The target is the DUF6382 domain-containing protein from Lachnospiraceae, and the binder is a nanobody of 112 residues. The structures and binding effects described here are all computed predictions, not measurements, and whether any of these designs really binds is unknown. Residues are numbered sequentially along each chain, not by an antibody scheme.

Target sequence: MQIDYKRDLNHTYVILQEEKEPDTASYQIRMLLTNAIPGLLDCKIGKMDDKTLFYYEVTSKQSLQSVFEQRSIGAEALRKLFEQLLDLLEELGQYLLAPDGLVLQPELVFADANLENFSFCYLPGKQGHTGCFQKQIRELMEYLLPKLDHQEQDAVVLGYGLYREISAEIFSVEMIQALLYQTGKEKKETTEQEGKERPRACLKNI
Starting design: EVQLVESGGGLVQAGGSLRLSCVASGITSKRSVRAWYRQPPGNERDWVATIIRADTIYADSVKGRFTVSRDNAKNTLYLQMNSLEPEDTATYYCWDLRGRIWGQGTLVTVSS

Here is the predicted structure of the unmutated complex.
């Protein structure tokens, strides 16, 4: 797989090319071109010298590799990354798209400046099984582990907990969801207890 | 009761080696996530290395010089430190994910 970038006056694209020429009439390519799938980067296809190129719109976004060159990842950003990835898996299922088509290399996972929203490339025709997705998510986590904010206990607990589940012999999306929910519930329950003691005021007046 | 006890610290000349041990009680080391941290004098605690099952992950500052291993039969985590430098002077702590606990630390002093 070859990776290139193109920047014009108002747009930045990452360009992916598979070694094997894809079937541009395939169901997967049609779904990507005709639908705005939540969590995926906007994709379009071009031809150059009889080769198909996939253009992904990355304007105003940075790759994880660029972001974490100079900063660590905290618990909140790590949670959002994995929550949004799991939401994307559910979306892919609704479009009958295999998770193995996701590209999870740190150079090709993108975030907004605030690390609030993460965006992913989907590359149809990538060969693999669920194990290919499991390998990619494990490698992404292996990249992130030394980048954890090791001064933040929540980041350490979440990060190594996730890696333990991802590295299990049998990958379990449900166990990852439970880990993310459990830590989020603990914070939400603390906030709700405070909120129940101090009910949120409603704006009634005009 | 869960406890972690570090040992093996001491004074060593630059270029030397030390092997630290962390013995756990009340928590099995098998399948556990364990880490080494260090606190240099007057500074915050820094991450050194983590072991997850058979996988090991190191901070860049110690890569190639330090090796983490464990002996599940003895419920013991090891840190083999080679090519020690004065910058490695710190109190070294063991940490366990399941118990979310720290050991009391063992002091390593590397003289020039």
């Amino acid at each position: 797989m070859q990776i290139d970038y193109k920047r014009d006056l108002n747009h930045t694209y990452v360009i992916l090319q598979e070694e094997k020429e894809p079937d541009t009439a395939s169901y997967q390519i049609r779904m990507l071109l005709t639908n705005a799938i939540p969590g995926l980067l906007d994709c379009k296809i071009g031809k150059m010298d009889d080769k198909t190129l996939f253009y992904y719109e990355v304007t105003s976004k940075q790759s994880l590799q660029s972001v974490f060159e100079q900063r660590s990842i905290g618990a909140e950003a790590l949670r959002k990354l994995f929550e949004q990835l799991l939401d994307l898996l559910e979306e892919l299922g609704q479009y009958l798209l295999a998770p193995d088509g996701l590209v999870l290399q740190p150079e090709l996972v993108f975030a907004d400046a605030n690390l609030e929203n993460f965006s992913f490339c989907y590359l149809p025709g990538k060969q693999g099984h669920t194990g290919c997705f499991q390998k990619q998510i494990r490698e992404l986590m292996e990249y992130l582990l030394p980048k954890l904010d090791h001064q933040e206990q929540d980041a350490v607990v979440l990060g190594y907990g996730l890696y333990r589940e991802i590295s299990a012999e049998i990958f379990s999306v449900e166990m990852i969801q439970a880990l993310l929910y459990q830590t989020g519930k603990e914070k939400k329950e603390t906030t709700e207890q405070e909120g129940k003691e101090r009910p949120r005021a409603c704006l009634k007046n005009i | 009761e869960v406890q972690l006890v570090e040992s093996g610290g001491g004074l060593v000349q630059a270029g030397g080696s030390l092997r630290l041990s962390c013995v756990a009680s009340g928590i099995t080391s098998k399948r556990s996530v364990r880490a080494w941290y260090r606190q240099p004098p007057g500074n915050e605690r820094d991450w050194v290395a983590t072991i997850i099952r058979a996988d090991t992950i190191y901070a860049d500052s110690v890569k190639g010089r330090f090796t983490v291993s464990r002996d599940n039969a003895k419920n013991t985590l090891y840190l083999q430190m080679n090519s020690l430098e004065p910058e490695d002077t710190a109190t070294y702590y063991c940490w366990d994910l399941r118990g979310r606990i720290w050991g009391q630390g063992t002091l390593v002093t590397v003289s020039s």

In its modelled pose, the starting design lies mainly against the target's helices. From CDR2, Ile57 rests on the target's Leu145 and Pro146, Ile52 on Tyr163 and Arg164, and Thr50 hydrogen-bonds to Tyr160, which Val33 of CDR1 also touches. Asp55 hydrogen-bonds to Tyr163 but lies near Glu142, a like charge. CDR3 sets Trp95 on Val156 and Leu97 on Val157. Framework residues cover the edge: Trp47 on Pro146 and His150, Tyr37 on His150, and Arg45 through a backbone hydrogen bond to Gln151.

Each step below tries a replacement on the working design, meaning the best so far.

## Step 1: Ser32 to Ala

We need a binder at least as good as the working design. Does Ser32 to Ala, in CDR1, clear that bar?

Result: Yes, and it is predicted to surpass it, so Ala32 joins the working design. Neither the serine nor the alanine has a steady contact with the target, so the contacts do not explain the gain.

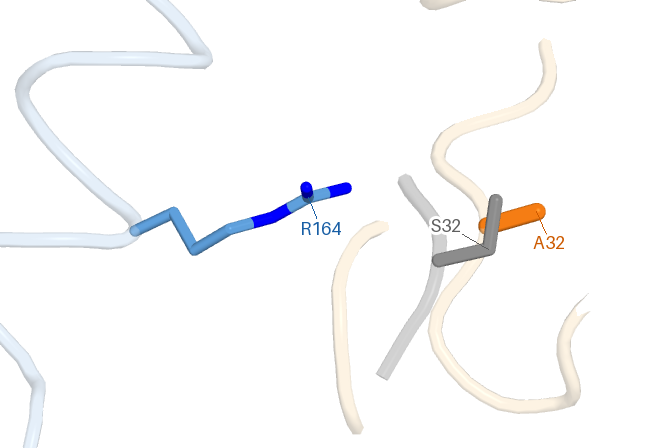
Ser32 to Ala in close-up, with the old side chain gray, the new one orange and the target's Arg164 blue. In every panel, a dashed line is a polar contact in that particular model; only those that persist from model to model count as bonds in the text.

## Step 2: Arg100 to His

Does Arg100 to His, in CDR3, make this binder stickier to the target?

Result: No, it is predicted to be far less sticky, and the working design stands. Arg100 forms a salt bridge with the target's Asp154 and lies against Gln153 and Val157. With His100 the model settles on no reliable pose, so there are no new contacts to read. A likely reason is that histidine, shorter and mostly uncharged, is a poor partner for the acid.

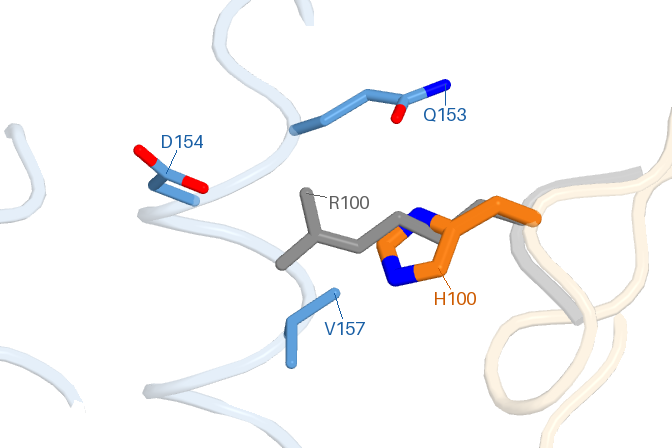
Arg100 to His, laid onto the earlier design's pose, with the target's Gln153, Asp154 and Val157.

## Step 3: Arg31 to Asp

Should we expect Arg31 to Asp, in CDR1, to leave binding to the target intact, or change it?

Result: Change it, for the better, by prediction; Asp31 is carried forward. Arg31 only grazes the target's Arg164, and Asp31 makes no steady contact. Nearby, Ile52 now rests on Arg164 and Arg53 hydrogen-bonds to Ser167. Removing a positive charge from the neighborhood of Arg164 may be what helps.

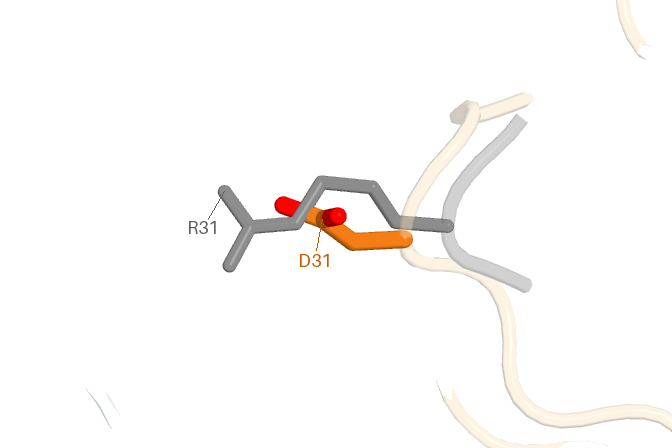
Arg31 to Asp in close-up, with no target residue close enough to be drawn.

## Step 4: Thr50 to Phe

Is binding to the target worse or better with Thr50 to Phe, in CDR2?

Result: Far worse, by prediction, so Thr50 stays. The threonine both touches the target's Tyr160 and hydrogen-bonds to it. The phenylalanine version yields no trustworthy pose. Phenylalanine is much bulkier and cannot replace that side-chain hydrogen bond, which probably accounts for the loss.

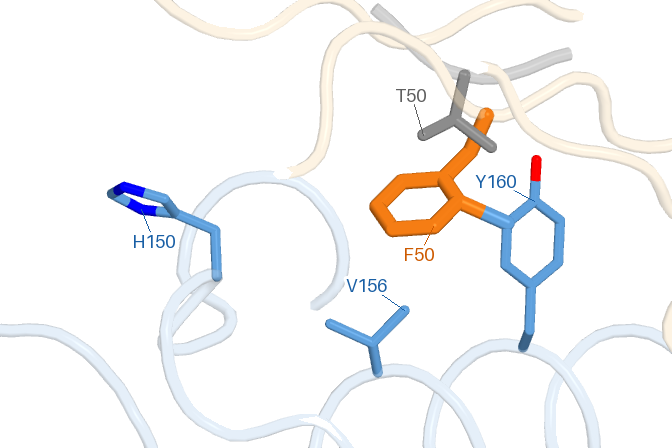
Thr50 to Phe in close-up, with the target's His150, Val156 and Tyr160.

## Step 5: Leu97 to Phe

Label Leu97 to Phe, in CDR3, as gain, loss or neutral with respect to binding.

Result: Loss, by prediction; the working design keeps Leu97. Leucine sits on the target's Val157 and Tyr160, while phenylalanine sits on Val156 and Tyr160. Ile52 also gains contact with Tyr160, yet this does not make up the difference. The larger ring may simply be too big for this spot.

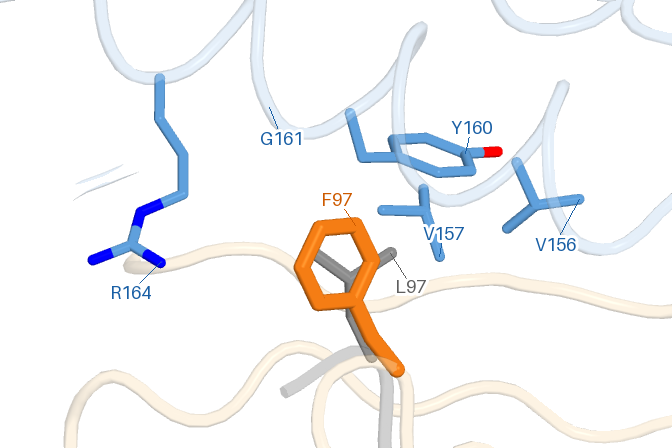
Leu97 to Phe in close-up, with the target's Val156, Val157, Tyr160, Gly161 and Arg164.

## Step 6: Arg100 to Ser

Is Arg100 to Ser, in CDR3, predicted to be the better binder here?

Result: No, it is predicted to be worse, and Arg100 remains. In the current model the arginine pairs with the target's Glu186 and touches Gln153 and Val157. Serine keeps only a hydrogen bond to Gln153. The lost charge pairing and reach are the likely cost.

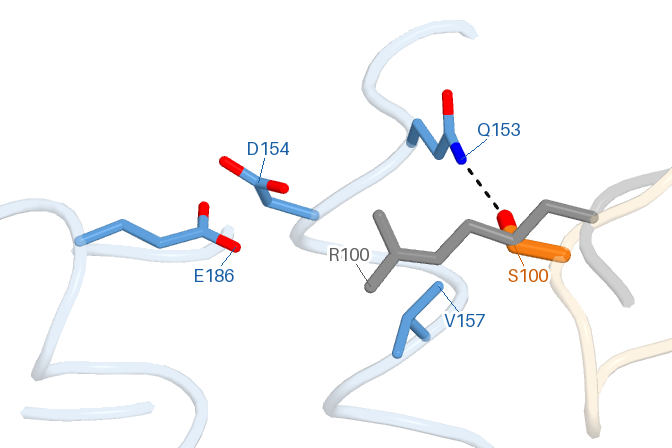
Arg100 to Ser in close-up, with the target's Gln153, Asp154, Val157 and Glu186.

## Step 7: Ile57 to Val

Does Ile57 to Val, in CDR2, at least match the working design?

Result: Yes, and it is predicted to surpass it, so Val57 is carried forward. Both side chains rest on the target's Leu145 and Pro146, and Ile52 gains contact with Tyr160. Valine is slightly smaller and just as greasy, but the contacts give no clear reason for the gain.

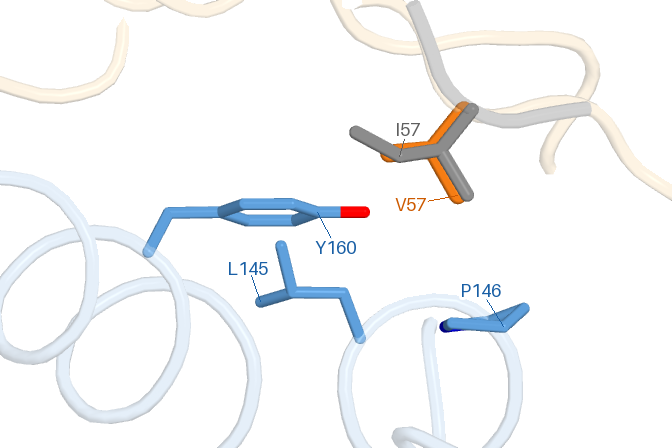
Ile57 to Val in close-up, with the target's Leu145, Pro146 and Tyr160.

## Step 8: Ile52 to Arg

Does Ile52 to Arg, in CDR2, make the binder stickier?

Result: No, it is predicted to be far less sticky, and Ile52 stays. Isoleucine lies on the target's Tyr160 and Tyr163. With arginine, the model finds no dependable pose. A charged side chain suits this greasy patch poorly, and the target's own Arg164 nearby would probably repel it.

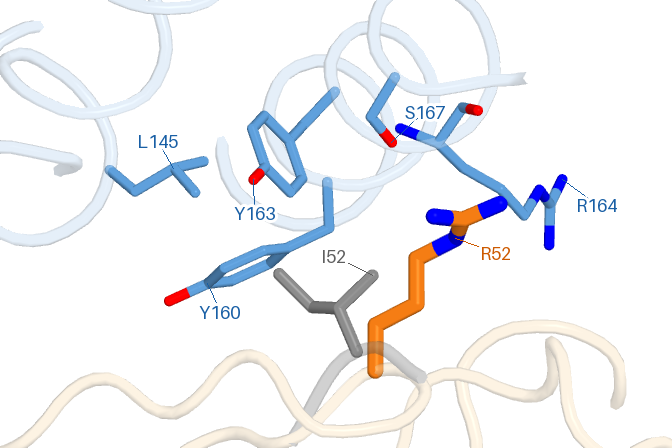
Ile52 to Arg, laid onto the earlier design's pose, with the target's Leu145, Tyr160, Tyr163, Arg164 and Ser167.

## Step 9: Leu97 to Val

Should Leu97 to Val, in CDR3, leave binding intact or change it?

Result: Change it, for the better, by prediction; Val97 enters the working design. Leu97 touches the target's Val157 and Tyr160, whereas Val97 touches Val156 and Val157. Beside it, Trp95 gains Gln153 and gives up Val157. With phenylalanine predicted worse here and valine better, a compact greasy side chain seems to fit best.

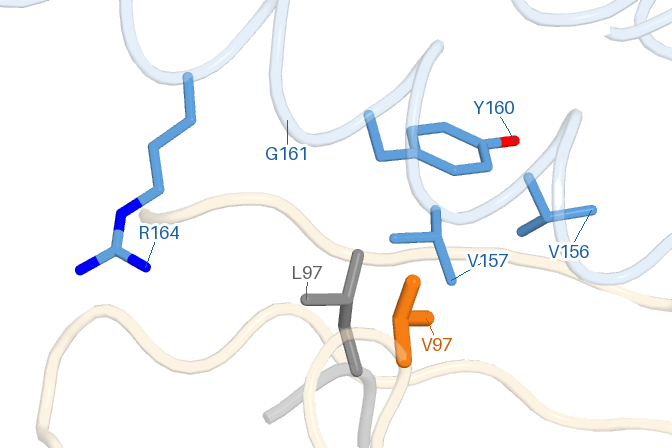
Leu97 to Val in close-up, with the target's Val156, Val157, Tyr160, Gly161 and Arg164.

## Step 10: Asp31 to Val

Is binding worse or better with Asp31 to Val, in CDR1?

Result: Far worse, by prediction, so Asp31 stays. Both side chains only graze the target's Arg164. The visible losses are elsewhere: Arg53 drops its hydrogen bond to Ser167, and Asp55 its salt bridge with Arg138. A greasy side chain beside a charged arginine is probably a poor match.

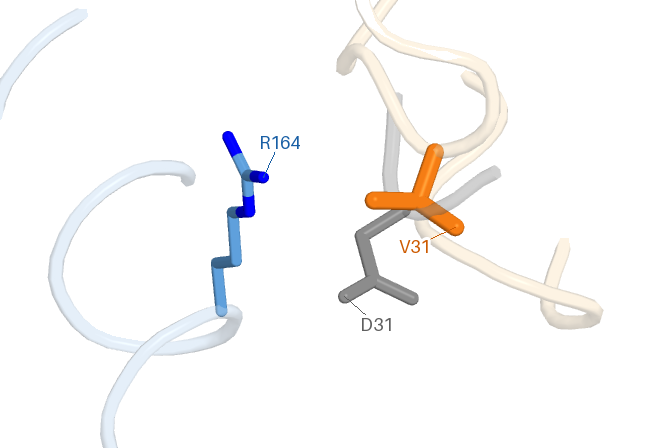
Asp31 to Val in close-up, with the target's Arg164.

## Step 11: Ile52 to Val with Asp55 to Leu

Label this pair of CDR2 replacements, Ile52 to Val and Asp55 to Leu, as gain, loss or neutral.

Result: Gain, by prediction, and both are carried forward. Val52 keeps Ile52's contacts with the target's Tyr160, Tyr163 and Arg164. Leu55 still touches Tyr163 but gives up Asp55's hydrogen bond to it and the salt bridge with Arg138. Arg53 now reaches Arg164, Ser167 and Ala168, which may offset those losses. The two replacements came together, so neither can be credited alone.

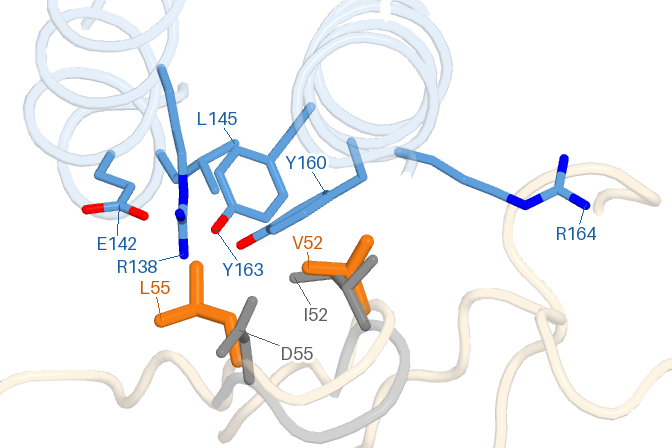
Ile52 to Val and Asp55 to Leu in close-up, with the target's Arg138, Glu142, Leu145, Tyr160, Tyr163 and Arg164.

## Step 12: Ser29 to Thr

Is Ser29 to Thr, in CDR1, predicted to be the better binder?

Result: No, it is predicted to be comparable, and the working design is unchanged. Neither side chain has a steady contact with the target. Lys30 gains a backbone hydrogen bond to Arg164, with no evident benefit.

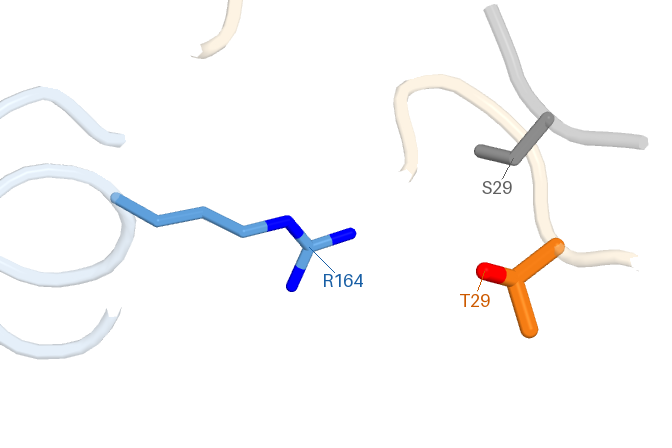
Ser29 to Thr in close-up, with the target's Arg164.

## Step 13: Asp31 to His with Val52 to Phe

Does the pair Asp31 to His, in CDR1, and Val52 to Phe, in CDR2, clear the bar set by the working design?

Result: No, it is predicted to fall short, and neither is kept. Asp31's backbone hydrogen bond to the target's Arg164 disappears, and Phe52 loses Val52's contact with Tyr160. Thr50 also loses its hydrogen bond to Tyr160, and Arg53 its hydrogen bond to the backbone of Arg164. Phenylalanine's bulk may be disruptive, but the pair does not show which replacement is at fault.

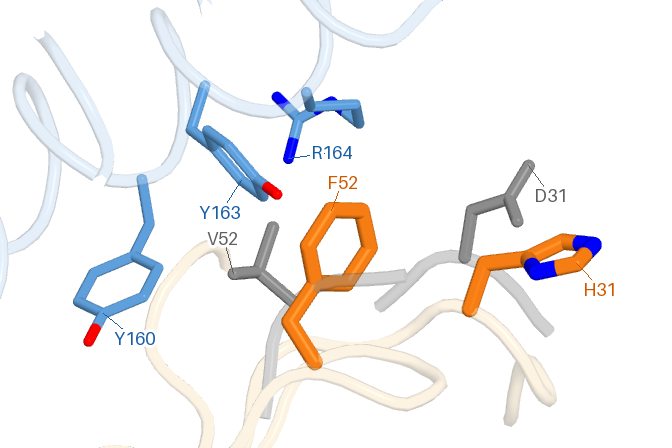
Asp31 to His and Val52 to Phe in close-up, with the target's Tyr160, Tyr163 and Arg164.

## Step 14: Arg53 to Ile

Does Arg53 to Ile, in CDR2, make the binder stickier?

Result: No, it is predicted to be about equally sticky, and Arg53 stays. Arginine touches the target's Arg164, Ser167 and Ala168, with hydrogen bonds to Ser167 and the backbone of Arg164. Isoleucine touches only Arg164. Shedding a like charge near Arg164 may balance the lost bonds.

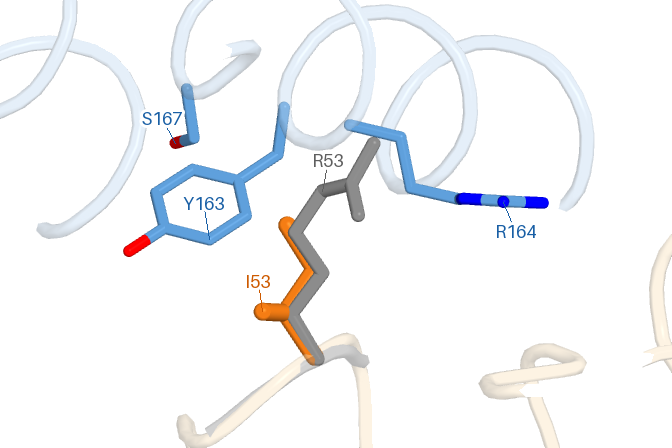
Arg53 to Ile, with the old binder laid onto the new pose, and the target's Tyr163, Arg164 and Ser167.

## Step 15: Arg53 to Ser

Should Arg53 to Ser, at the same CDR2 position, leave binding intact or change it?

Result: Leave it intact, by prediction; the working design does not change. Serine makes only faint contact with the target's Arg164 and Ser167, in place of arginine's hydrogen bonds and broader contact. Arginine's many contacts here seem to add little overall, perhaps because its charge sits so near Arg164.

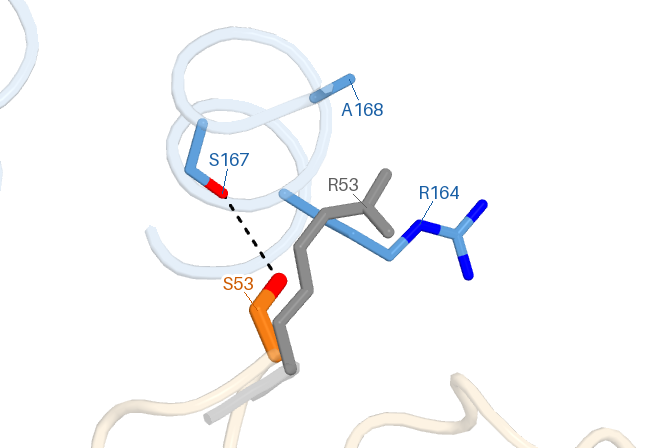
Arg53 to Ser in close-up, with the target's Arg164, Ser167 and Ala168.

## Step 16: Asp31 to Asn with Arg53 to Leu

Is binding worse or better with Asp31 to Asn, in CDR1, and Arg53 to Leu, in CDR2, together?

Result: Neither; it is predicted to be unchanged, and the working design stands. Asn31 only brushes the target's Arg164, without Asp31's backbone hydrogen bond. Leu53 rests on Arg164 but loses arginine's hydrogen bonds and its contacts with Ser167 and Ala168. The pair is tolerated, though opposing effects could be hidden within it.

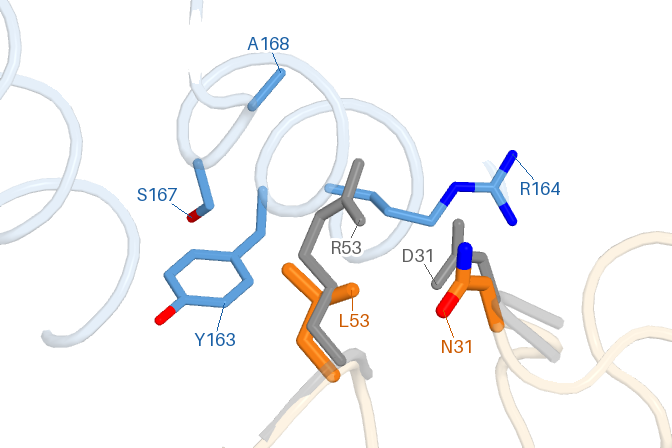
Asp31 to Asn and Arg53 to Leu in close-up, with the target's Tyr163, Arg164, Ser167 and Ala168.

## Step 17: Asp31 to Gln

Label Asp31 to Gln, in CDR1, as gain, loss or neutral.

Result: Neutral, by prediction, and Asp31 is retained. Gln31 lightly touches the target's Arg164, and the backbone hydrogen bond is gone. Since an uncharged polar side chain does as well, a negative charge is probably not essential here.

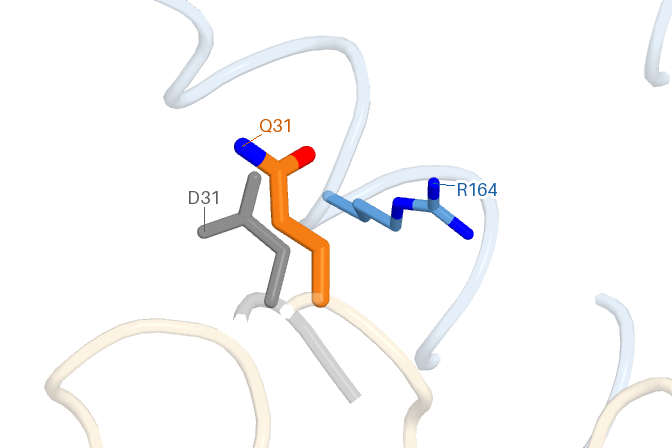
Asp31 to Gln in close-up, with the target's Arg164.

## The best design

The best design is the working design from step 11, carrying Asp31, Ala32, Val52, Leu55, Val57 and Val97. It is predicted to bind far better than the starting design, with a confident modelled interface.

Final design: EVQLVESGGGLVQAGGSLRLSCVASGITSKDAVRAWYRQPPGNERDWVATIVRALTVYADSVKGRFTVSRDNAKNTLYLQMNSLEPEDTATYYCWDVRGRIWGQGTLVTVSS

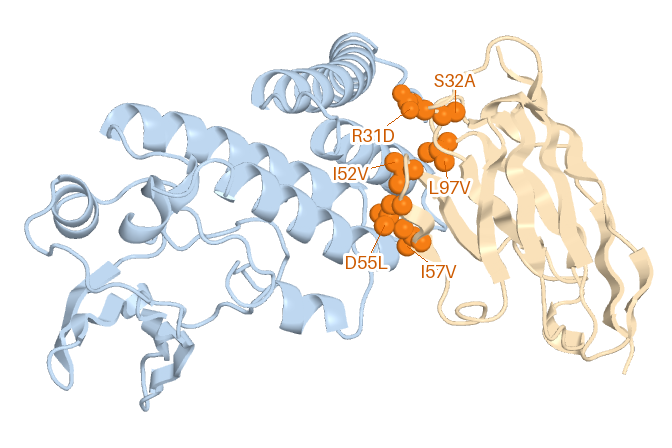
The whole final complex, with the target pale blue, the binder pale orange, and the side chains that differ from the start as orange spheres.

## What this target wants from a binder

The predictions favor a compact, greasy CDR2 and CDR3 surface against the target's helices, held by a few polar contacts.

At position 52, which meets the target's Tyr160, Tyr163 and Arg164, isoleucine and valine both serve, while arginine is strongly disfavored. Phenylalanine is doubtful, having been tried only alongside a change at 31. Position 57, on Leu145 and Pro146, favors valine over isoleucine. Position 97, by Val156 and Val157, favors valine over leucine, and leucine over phenylalanine. Leucine at 55 is promising, but it arrived together with Val52.

Two polar positions matter. Thr50 should stay small and able to hydrogen-bond to Tyr160. Arg100 should stay long and positive, near Asp154 and Glu186; both histidine and serine are predicted to cost binding.

Near the target's Arg164, position 31 favors aspartate over arginine and accepts glutamine, and apparently asparagine, but not valine. Position 53 is forgiving: arginine, isoleucine and serine come out alike.

Val33, Tyr37, Arg45, Trp47 and Trp95 also touch the target but were never varied, so keeping them is the cautious choice. Above all, the predictions advise against bulk at 50 and 97, a positive charge at 52, and the loss of the one at 100.